# Reshaping a minibinder against VapC

Our target is the ribonuclease VapC from Rhizobiaceae.

Target sequence: MFLETSALVEYFIGGPDYERVARALDRRETPFCTSPTVLFEAATVLASKRSIPVQDAAALVHDLLAELNVEVLSATRDTASIAIDAFARYGKGRHPAKLNFGDCFSYAGARQSGLPLLYVGGDFARTDLA

Starting binder: SKEDLKKTLKKLKKLMKSINKDQEKFIEKLLKIIDDDDDDSENYAEMMKIWREFRKATRNESEEVKAKLRKFHRELLKAFDDN

This is the structural model for those sequences.
Amino acid sequence: MFLETSALVEYFIGGPDYERVARALDRRETPFCTSPTVLFEAATVLASKRSIPVQDAAALVHDLLAELNVEVLSATRDTASIAIDAFARYGKGRHPAKLNFGDCFSYAGARQSGLPLLYVGGDFARTDLA
Amino acid sequence: SKEDLKKTLKKLKKLMKSINKDQEKFIEKLLKIIDDDDDDSENYAEMMKIWREFRKATRNESEEVKAKLRKFHRELLKAFDDN
Repeated sequence: MFLETSALVEYFIGGPDYERVARALDRRETPFCTSPTVLFEAATVLASKRSIPVQDAAALVHDLLAELNVEVLSATRDTASIAIDAFARYGKGRHPAKLNFGDCFSYAGARQSGLPLLYVGGDFARTDLA
Repeated sequence: SKEDLKKTLKKLKKLMKSINKDQEKFIEKLLKIIDDDDDDSENYAEMMKIWREFRKATRNESEEVKAKLRKFHRELLKAFDDN
């Protein structure tokens, strides 16, 4: 599974979908990957939501990724091209999915990995990655 | 709230005594940091570290037990919500 920012934040804050996300992360046989943009967003959102220094939030994110053996995919020129195509098709102001910057790069990472997307909320539900 | 955290941890302590007494030590560590520390940001980070070790230690429990532990963890996480 490609771990999307919304799923990681849900796990760290105990949102309405926490139990579903936590169960998915508990599957030891499942390969996990994510992207550098997800790591950045999860750390900054967690730091804001828990009023902790961003370096402490980043350490919590890094520790979880290490525990689960999550591969952090490289962002390349090809990654950016896929993200631009995602924005053209699903972007905010262009489509009801309203994908933003981070969403488009999560989309690109999931497409490049060929893995299913783990997310919460409605944005990705309106894309071909649902 | 601090009172909600203590209530949740006491319930979890009872569950662990009935299932795996050796893991009760993680609950005691959580109770100690809540009583001794006024800084909620440090409590959150330390709680997450302790819970991660607890999750590893309970990895081989039944799905029924793990589902209960996920519910308790969510209750702990919600106690750190800002209002």

Every structure we discuss, and every verdict on binding, is computed rather than measured.

## Helices 3 and 4 and the connecting loop

We begin with leucine in place of the binder's Arg52, which lies on helix 3 against the target's Asp63 and Glu67, salt-bridging the former. The prediction is an affinity gain, so this becomes the current lead. Leucine nestles against the target's Leu60, Asp63 and Leu64, suggesting that covering nonpolar surface outweighs the salt bridge.

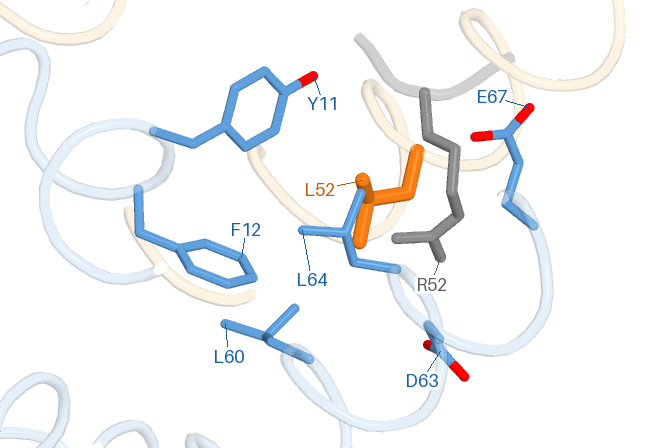
Leucine in place of Arg52 near the target's Leu60, Asp63 and Leu64, with the old side chain gray, the new one orange and target residues blue. These views use one predicted model apiece and draw its polar contacts as dashes; the text follows the consensus of the predictions, so the two can differ.

Next come glutamine in place of Ser41, arginine in place of Lys56 and, on helix 4, glutamine in place of Leu77. The originals touch, respectively, the target's Ser51, its Glu67, and its patch of Phe12, Ile13, Gly14 and Tyr18. Given these substitutions, the variant is expected to equal the current lead, which stays. Gln77 trades Tyr18 for hydrogen bonds to the target's Phe12 and Arg50, perhaps an even exchange.

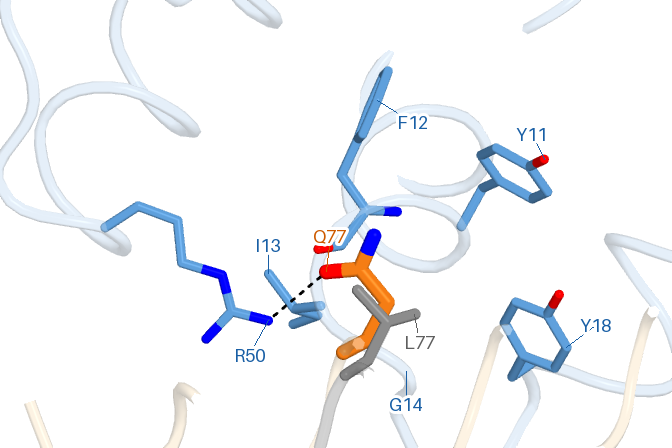
Glutamine in place of Leu77, beside the target's Phe12, Ile13 and Tyr18.

Now we combine arginine in place of Lys56, tyrosine in place of Leu77, and glutamate in place of Lys66, which hydrogen-bonds to the backbone of the target's Asp26. This form is predicted to perform worse than the current lead. Tyr77 still covers its patch, but Glu66 brings negative charge near Asp26, and the binder's Arg55 loses its salt bridge to the target's Glu67. Either could contribute.

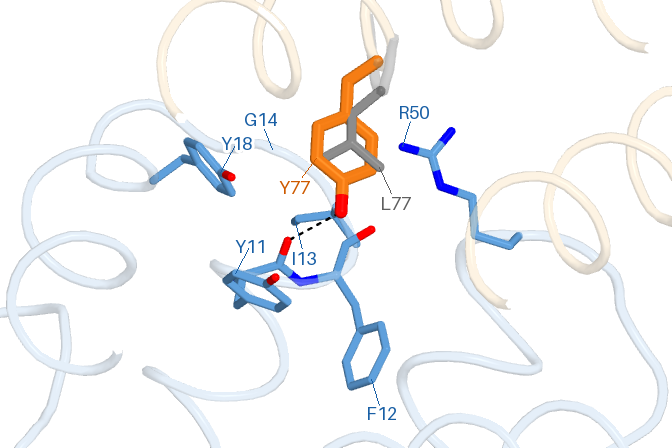
Tyrosine in place of Leu77, beside the target's Tyr11, Phe12 and Tyr18.

In the loop, we try glutamine in place of Arg59, a salt-bridge partner of the target's Glu67. Provided glutamine is present, the modelled grip holds steady. Gln59 rests on the target's Arg28 instead, so that bridge appears dispensable. We keep the current lead.

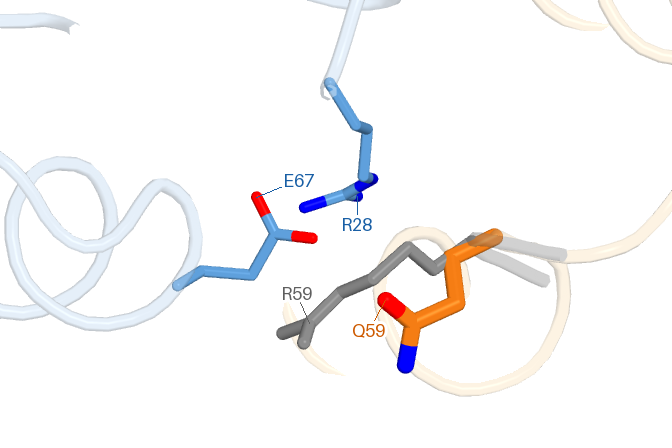
Glutamine in place of Arg59, with the target's Arg28 and Glu67.

## The faces meeting the target's Arg50 and Asp26

Take glutamate in place of Tyr44, lysine in place of Arg55, and tyrosine in place of Lys66, the neighbor of the target's Asp26. Tyr44 lies against the target's Leu46, Arg50 and Ile52 and hydrogen-bonds to its Phe12 backbone; Arg55 bridges its Asp26 and Glu67. We'd expect binding far weaker than the current lead's. Glu44 pairs only with Arg50, and Lys55 lets go of Glu67, so two anchors may be eroding together.

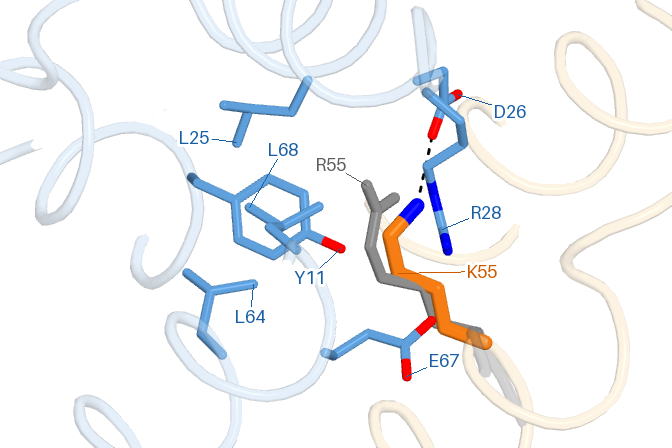
Lysine in place of Arg55, among the target's Asp26, Arg28 and Glu67.

Glutamate in place of Tyr44 returns, with tryptophan in place of Arg70 and glycine in place of Phe80. Arg70 bridges the target's Glu19 and Asp26, while Phe80 grazes its Arg50. The prediction is a large affinity loss. Trp70 lies against the target but cannot form those salt bridges, plausibly compounding the removal of the tyrosine ring.

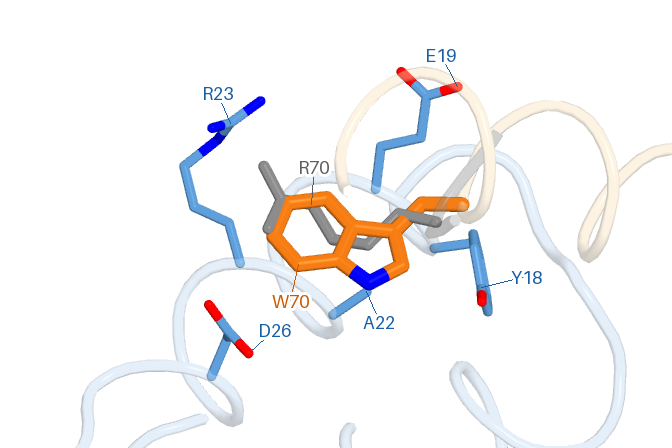
Tryptophan in place of Arg70, near the target's Ala22, Arg23 and Asp26.

Consider histidine in place of Arg55 and asparagine in place of Arg70, both salt-bridging positions, plus glutamate in place of Lys49, which skims the target's Leu60. Given all three, the variant is expected to match the current lead, and we leave them behind. His55 hydrogen-bonds to the target's Asp26 and Glu67, and Asn70 to Asp26. Neutral donors can apparently stand in for charges.

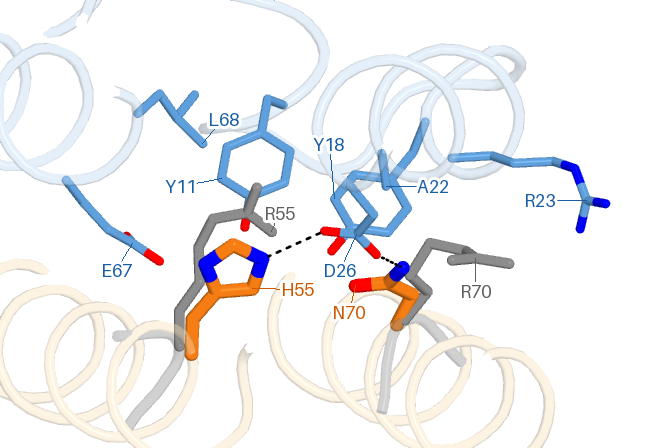
Histidine in place of Arg55 and asparagine in place of Arg70, around the target's Asp26 and Glu67.

## Around the target's Phe12 and Tyr18

Here we have alanine in place of Ser41, arginine in place of Lys56, and lysine in place of Arg74. Arg74 touches the target's Tyr18 and hydrogen-bonds to its Gly15 backbone. This form is predicted to perform on a par with the current lead, which we retain. Lys74 keeps only the Tyr18 contact, suggesting the hydrogen bond is optional.

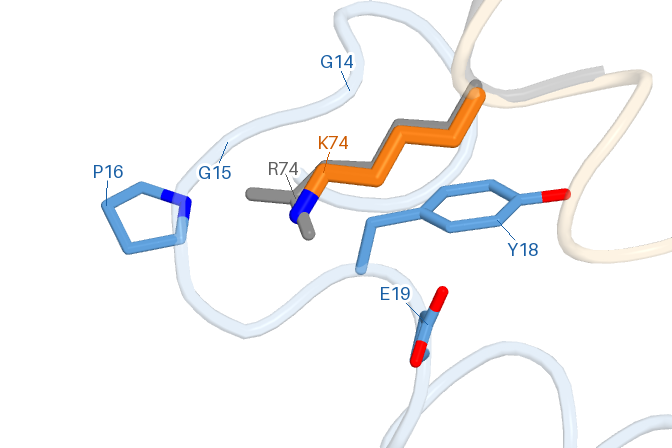
Lysine in place of Arg74, near the target's Gly15 and Tyr18.

Next are arginine in place of Lys49, alanine in place of Arg55, and lysine in place of Leu77, reaching from the target's acidic pair to its Phe12 patch. With these present, the modelled hold loosens. Ala55 cannot reach the target's Asp26 or Glu67, the binder's Arg70 loses its salt bridges, and Lys77 puts charge against largely nonpolar surface. We cannot separate these possible costs.

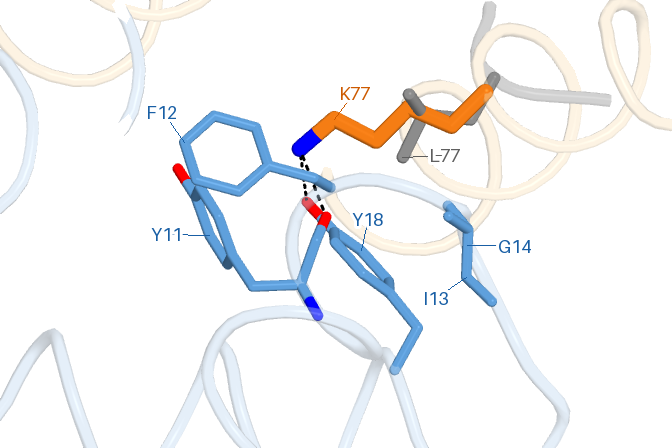
Lysine in place of Leu77, beside the target's Tyr11, Phe12 and Tyr18.

What about asparagine in place of Leu77, alone on that patch? We'd expect weaker binding than the current lead's. Asn77 hydrogen-bonds to the target's Tyr11 and Phe12 backbone but leaves Gly14 and Tyr18, while the binder's Met48 slips off Phe12. The new bonds seemingly fail to repay the lost packing.

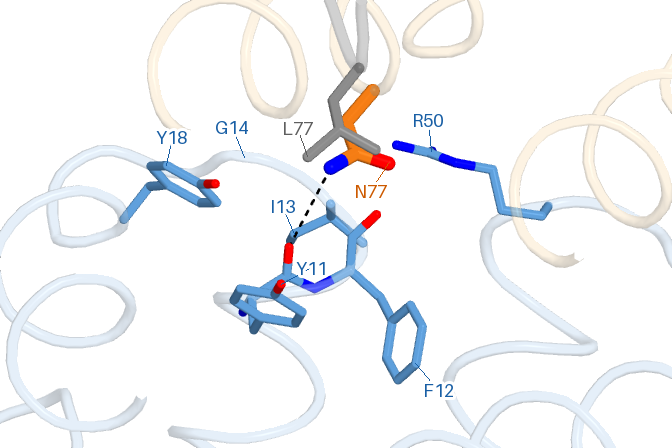
Asparagine in place of Leu77, near the target's Tyr11, Phe12 and Ile13.

Now asparagine in place of Leu77 joins proline in place of Ser41, by the target's Ser51, and glutamine in place of Met48, which touches its Phe12 and Leu60. The prediction is an affinity gain, and all three enter the current lead. Gln48 retains methionine's contacts and adds a hydrogen bond to the Phe12 backbone. Asn77 bonds to the target's Tyr11 backbone, Leu52 reaches Phe12, and Pro41 makes only glancing contact. Asparagine's value evidently depends on its company, though no substitution can claim the credit alone.

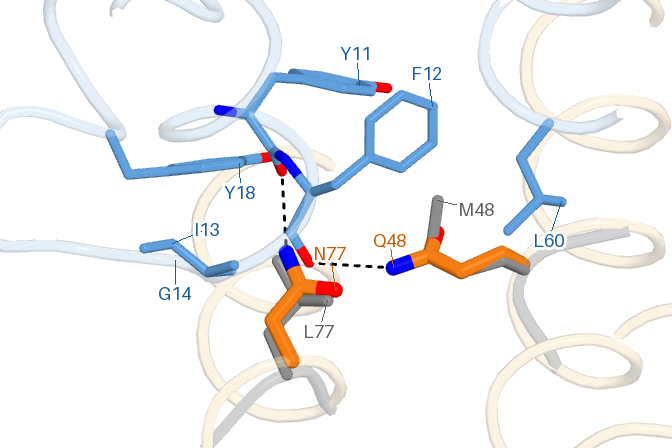
Asparagine in place of Leu77 and glutamine in place of Met48, around the target's Tyr11, Phe12 and Leu60.

We turn to phenylalanine in place of Tyr44, histidine in place of Lys66, and tyrosine in place of Arg74. Tyr44 and Arg74 hydrogen-bond to the target's backbone, and Lys66 touches its Asp26. Given these substitutions, the variant is expected to fall short of the current lead. Both aromatic replacements preserve packing but shed those bonds, His66 scarcely reaches Asp26, and Gln48 loses its bond to the target's Phe12. The cause remains unresolved.

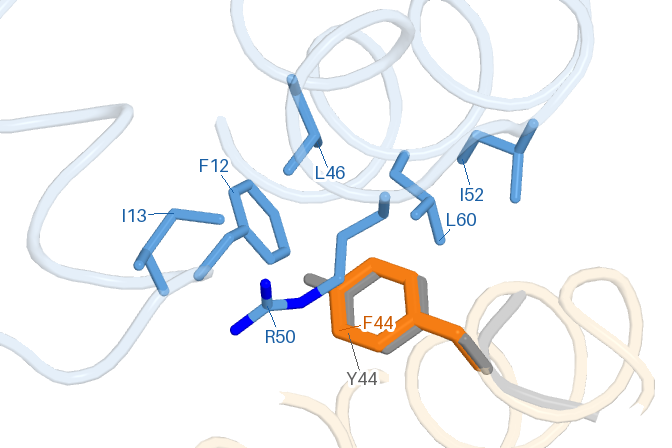
Phenylalanine in place of Tyr44, among the target's Phe12, Leu46, Arg50 and Ile52.

## Along helix 3 and its surroundings

Try valine in place of Ala45, which just brushes the target's Leu60. This form is predicted to perform on a par with the current lead. Valine reaches the target's Ile52 and Asp56, but these contacts seem to add little, so alanine stays.

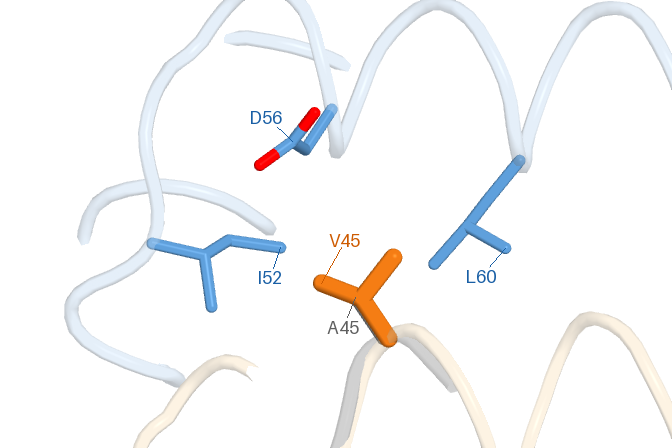
Valine in place of Ala45, near the target's Ile52, Asp56 and Leu60.

Now we isolate glutamate in place of Tyr44, the ring against the target's Leu46, Arg50 and Ile52. With glutamate present, the modelled hold loosens. Glu44 salt-bridges Arg50 but abandons Leu46 and Ile52, and both it and Gln48 lack the former bonds to the target's Phe12. Charge pairing appears a poor substitute for aromatic packing here.

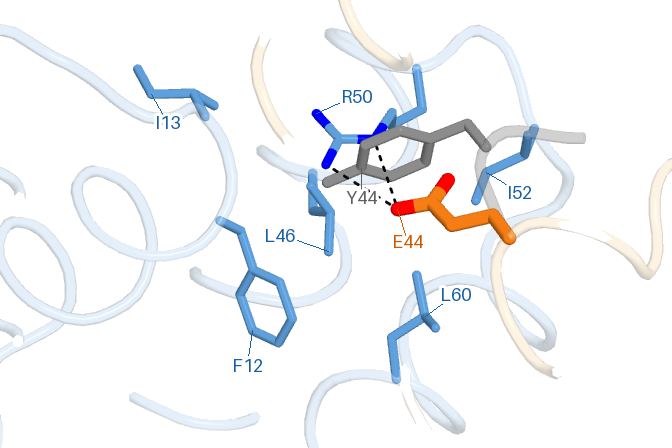
Glutamate in place of Tyr44, among the target's Leu46, Arg50 and Leu60.

Next is alanine in place of Glu42, which has no lasting contact with the target. We'd expect binding on par with the current lead's. Alanine makes none either, consistent with a position outside the interface, and we do not carry it forward.

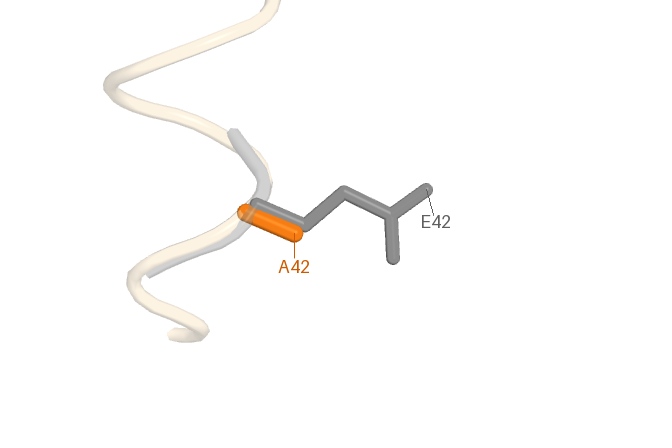
Alanine in place of Glu42, with no target residue close enough to draw.

Then comes leucine in place of Trp51, which only grazes the target's Tyr11. The prediction is an affinity loss. Leu51 makes no stable target contact, and the binder's Leu52 leaves the target's Phe12. Direct contacts explain little; tryptophan may brace its neighbors.

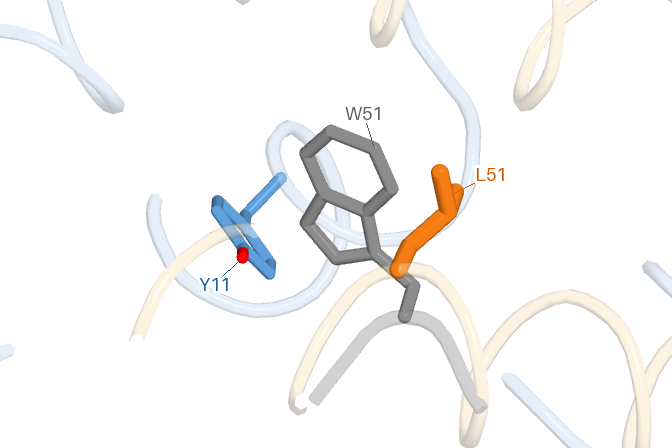
Leucine in place of Trp51, with the target's Tyr11.

We revisit phenylalanine in place of Tyr44 and tyrosine in place of Arg74, the two backbone-bonding positions, adding alanine in place of Lys14, on helix 1 away from the target. Given this combination, the variant is expected to equal the current lead, which stands. The rings again pack without hydrogen bonds, so those bonds look nonessential. This time Lys66 remains and Gln48 keeps its bond, which may explain the difference from the earlier pairing.

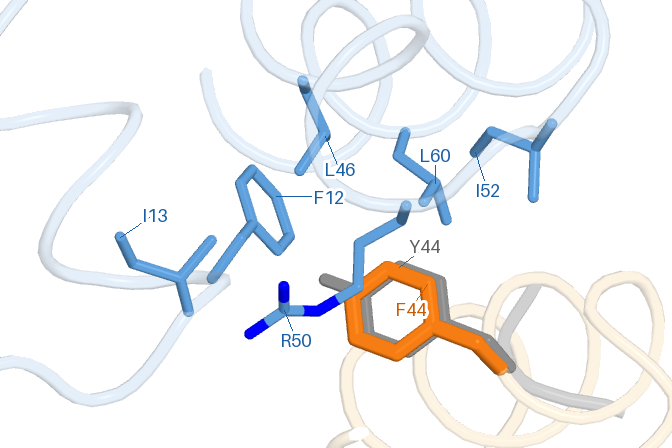
Phenylalanine in place of Tyr44, beside the target's Leu46, Arg50 and Ile52.

## The whole interface

The best design overall carries proline in place of Ser41, glutamine in place of Met48, leucine in place of Arg52 and asparagine in place of Leu77. Its interface is confidently modelled, and it is predicted to bind better than the starting binder.

Final binder: SKEDLKKTLKKLKKLMKSINKDQEKFIEKLLKIIDDDDDDPENYAEMQKIWLEFRKATRNESEEVKAKLRKFHRELNKAFDDN

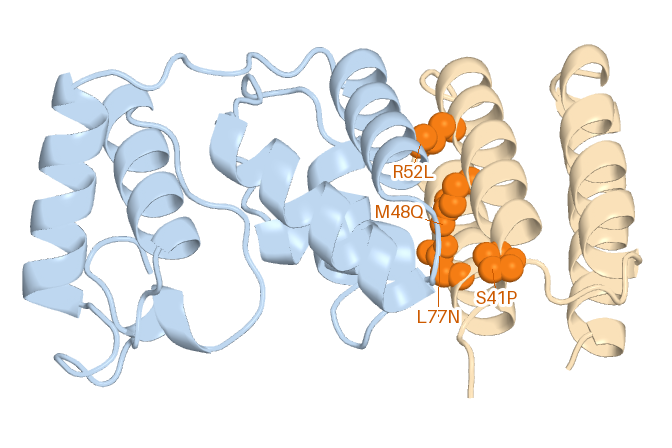
The final complex, with the target pale blue, the binder pale orange and side chains that differ from the start as orange spheres.

So what does VapC want? The predictions favor an aromatic ring at binder position 44, against the target's Leu46, Arg50 and Ile52, and leucine at 52, by its Phe12 and Leu64. They favor retaining Trp51, and accept asparagine at 77 alongside Gln48 and Pro41, with the two amides bonding to the target's Tyr11 and Phe12 backbone.

Toward the target's Asp26 and Glu67, they favor positive charges or hydrogen-bond donors at binder positions 55 and 70. Position 74 accepts several side chains that cover the target's Tyr18, while 42, 45 and 59 appear tolerant.

The predictions argue against glutamate at 44, leucine at 51 and asparagine alone at 77. More tentatively, since these come only in combinations, they discourage glutamate at 66, alanine or lysine at 55, and tryptophan at 70.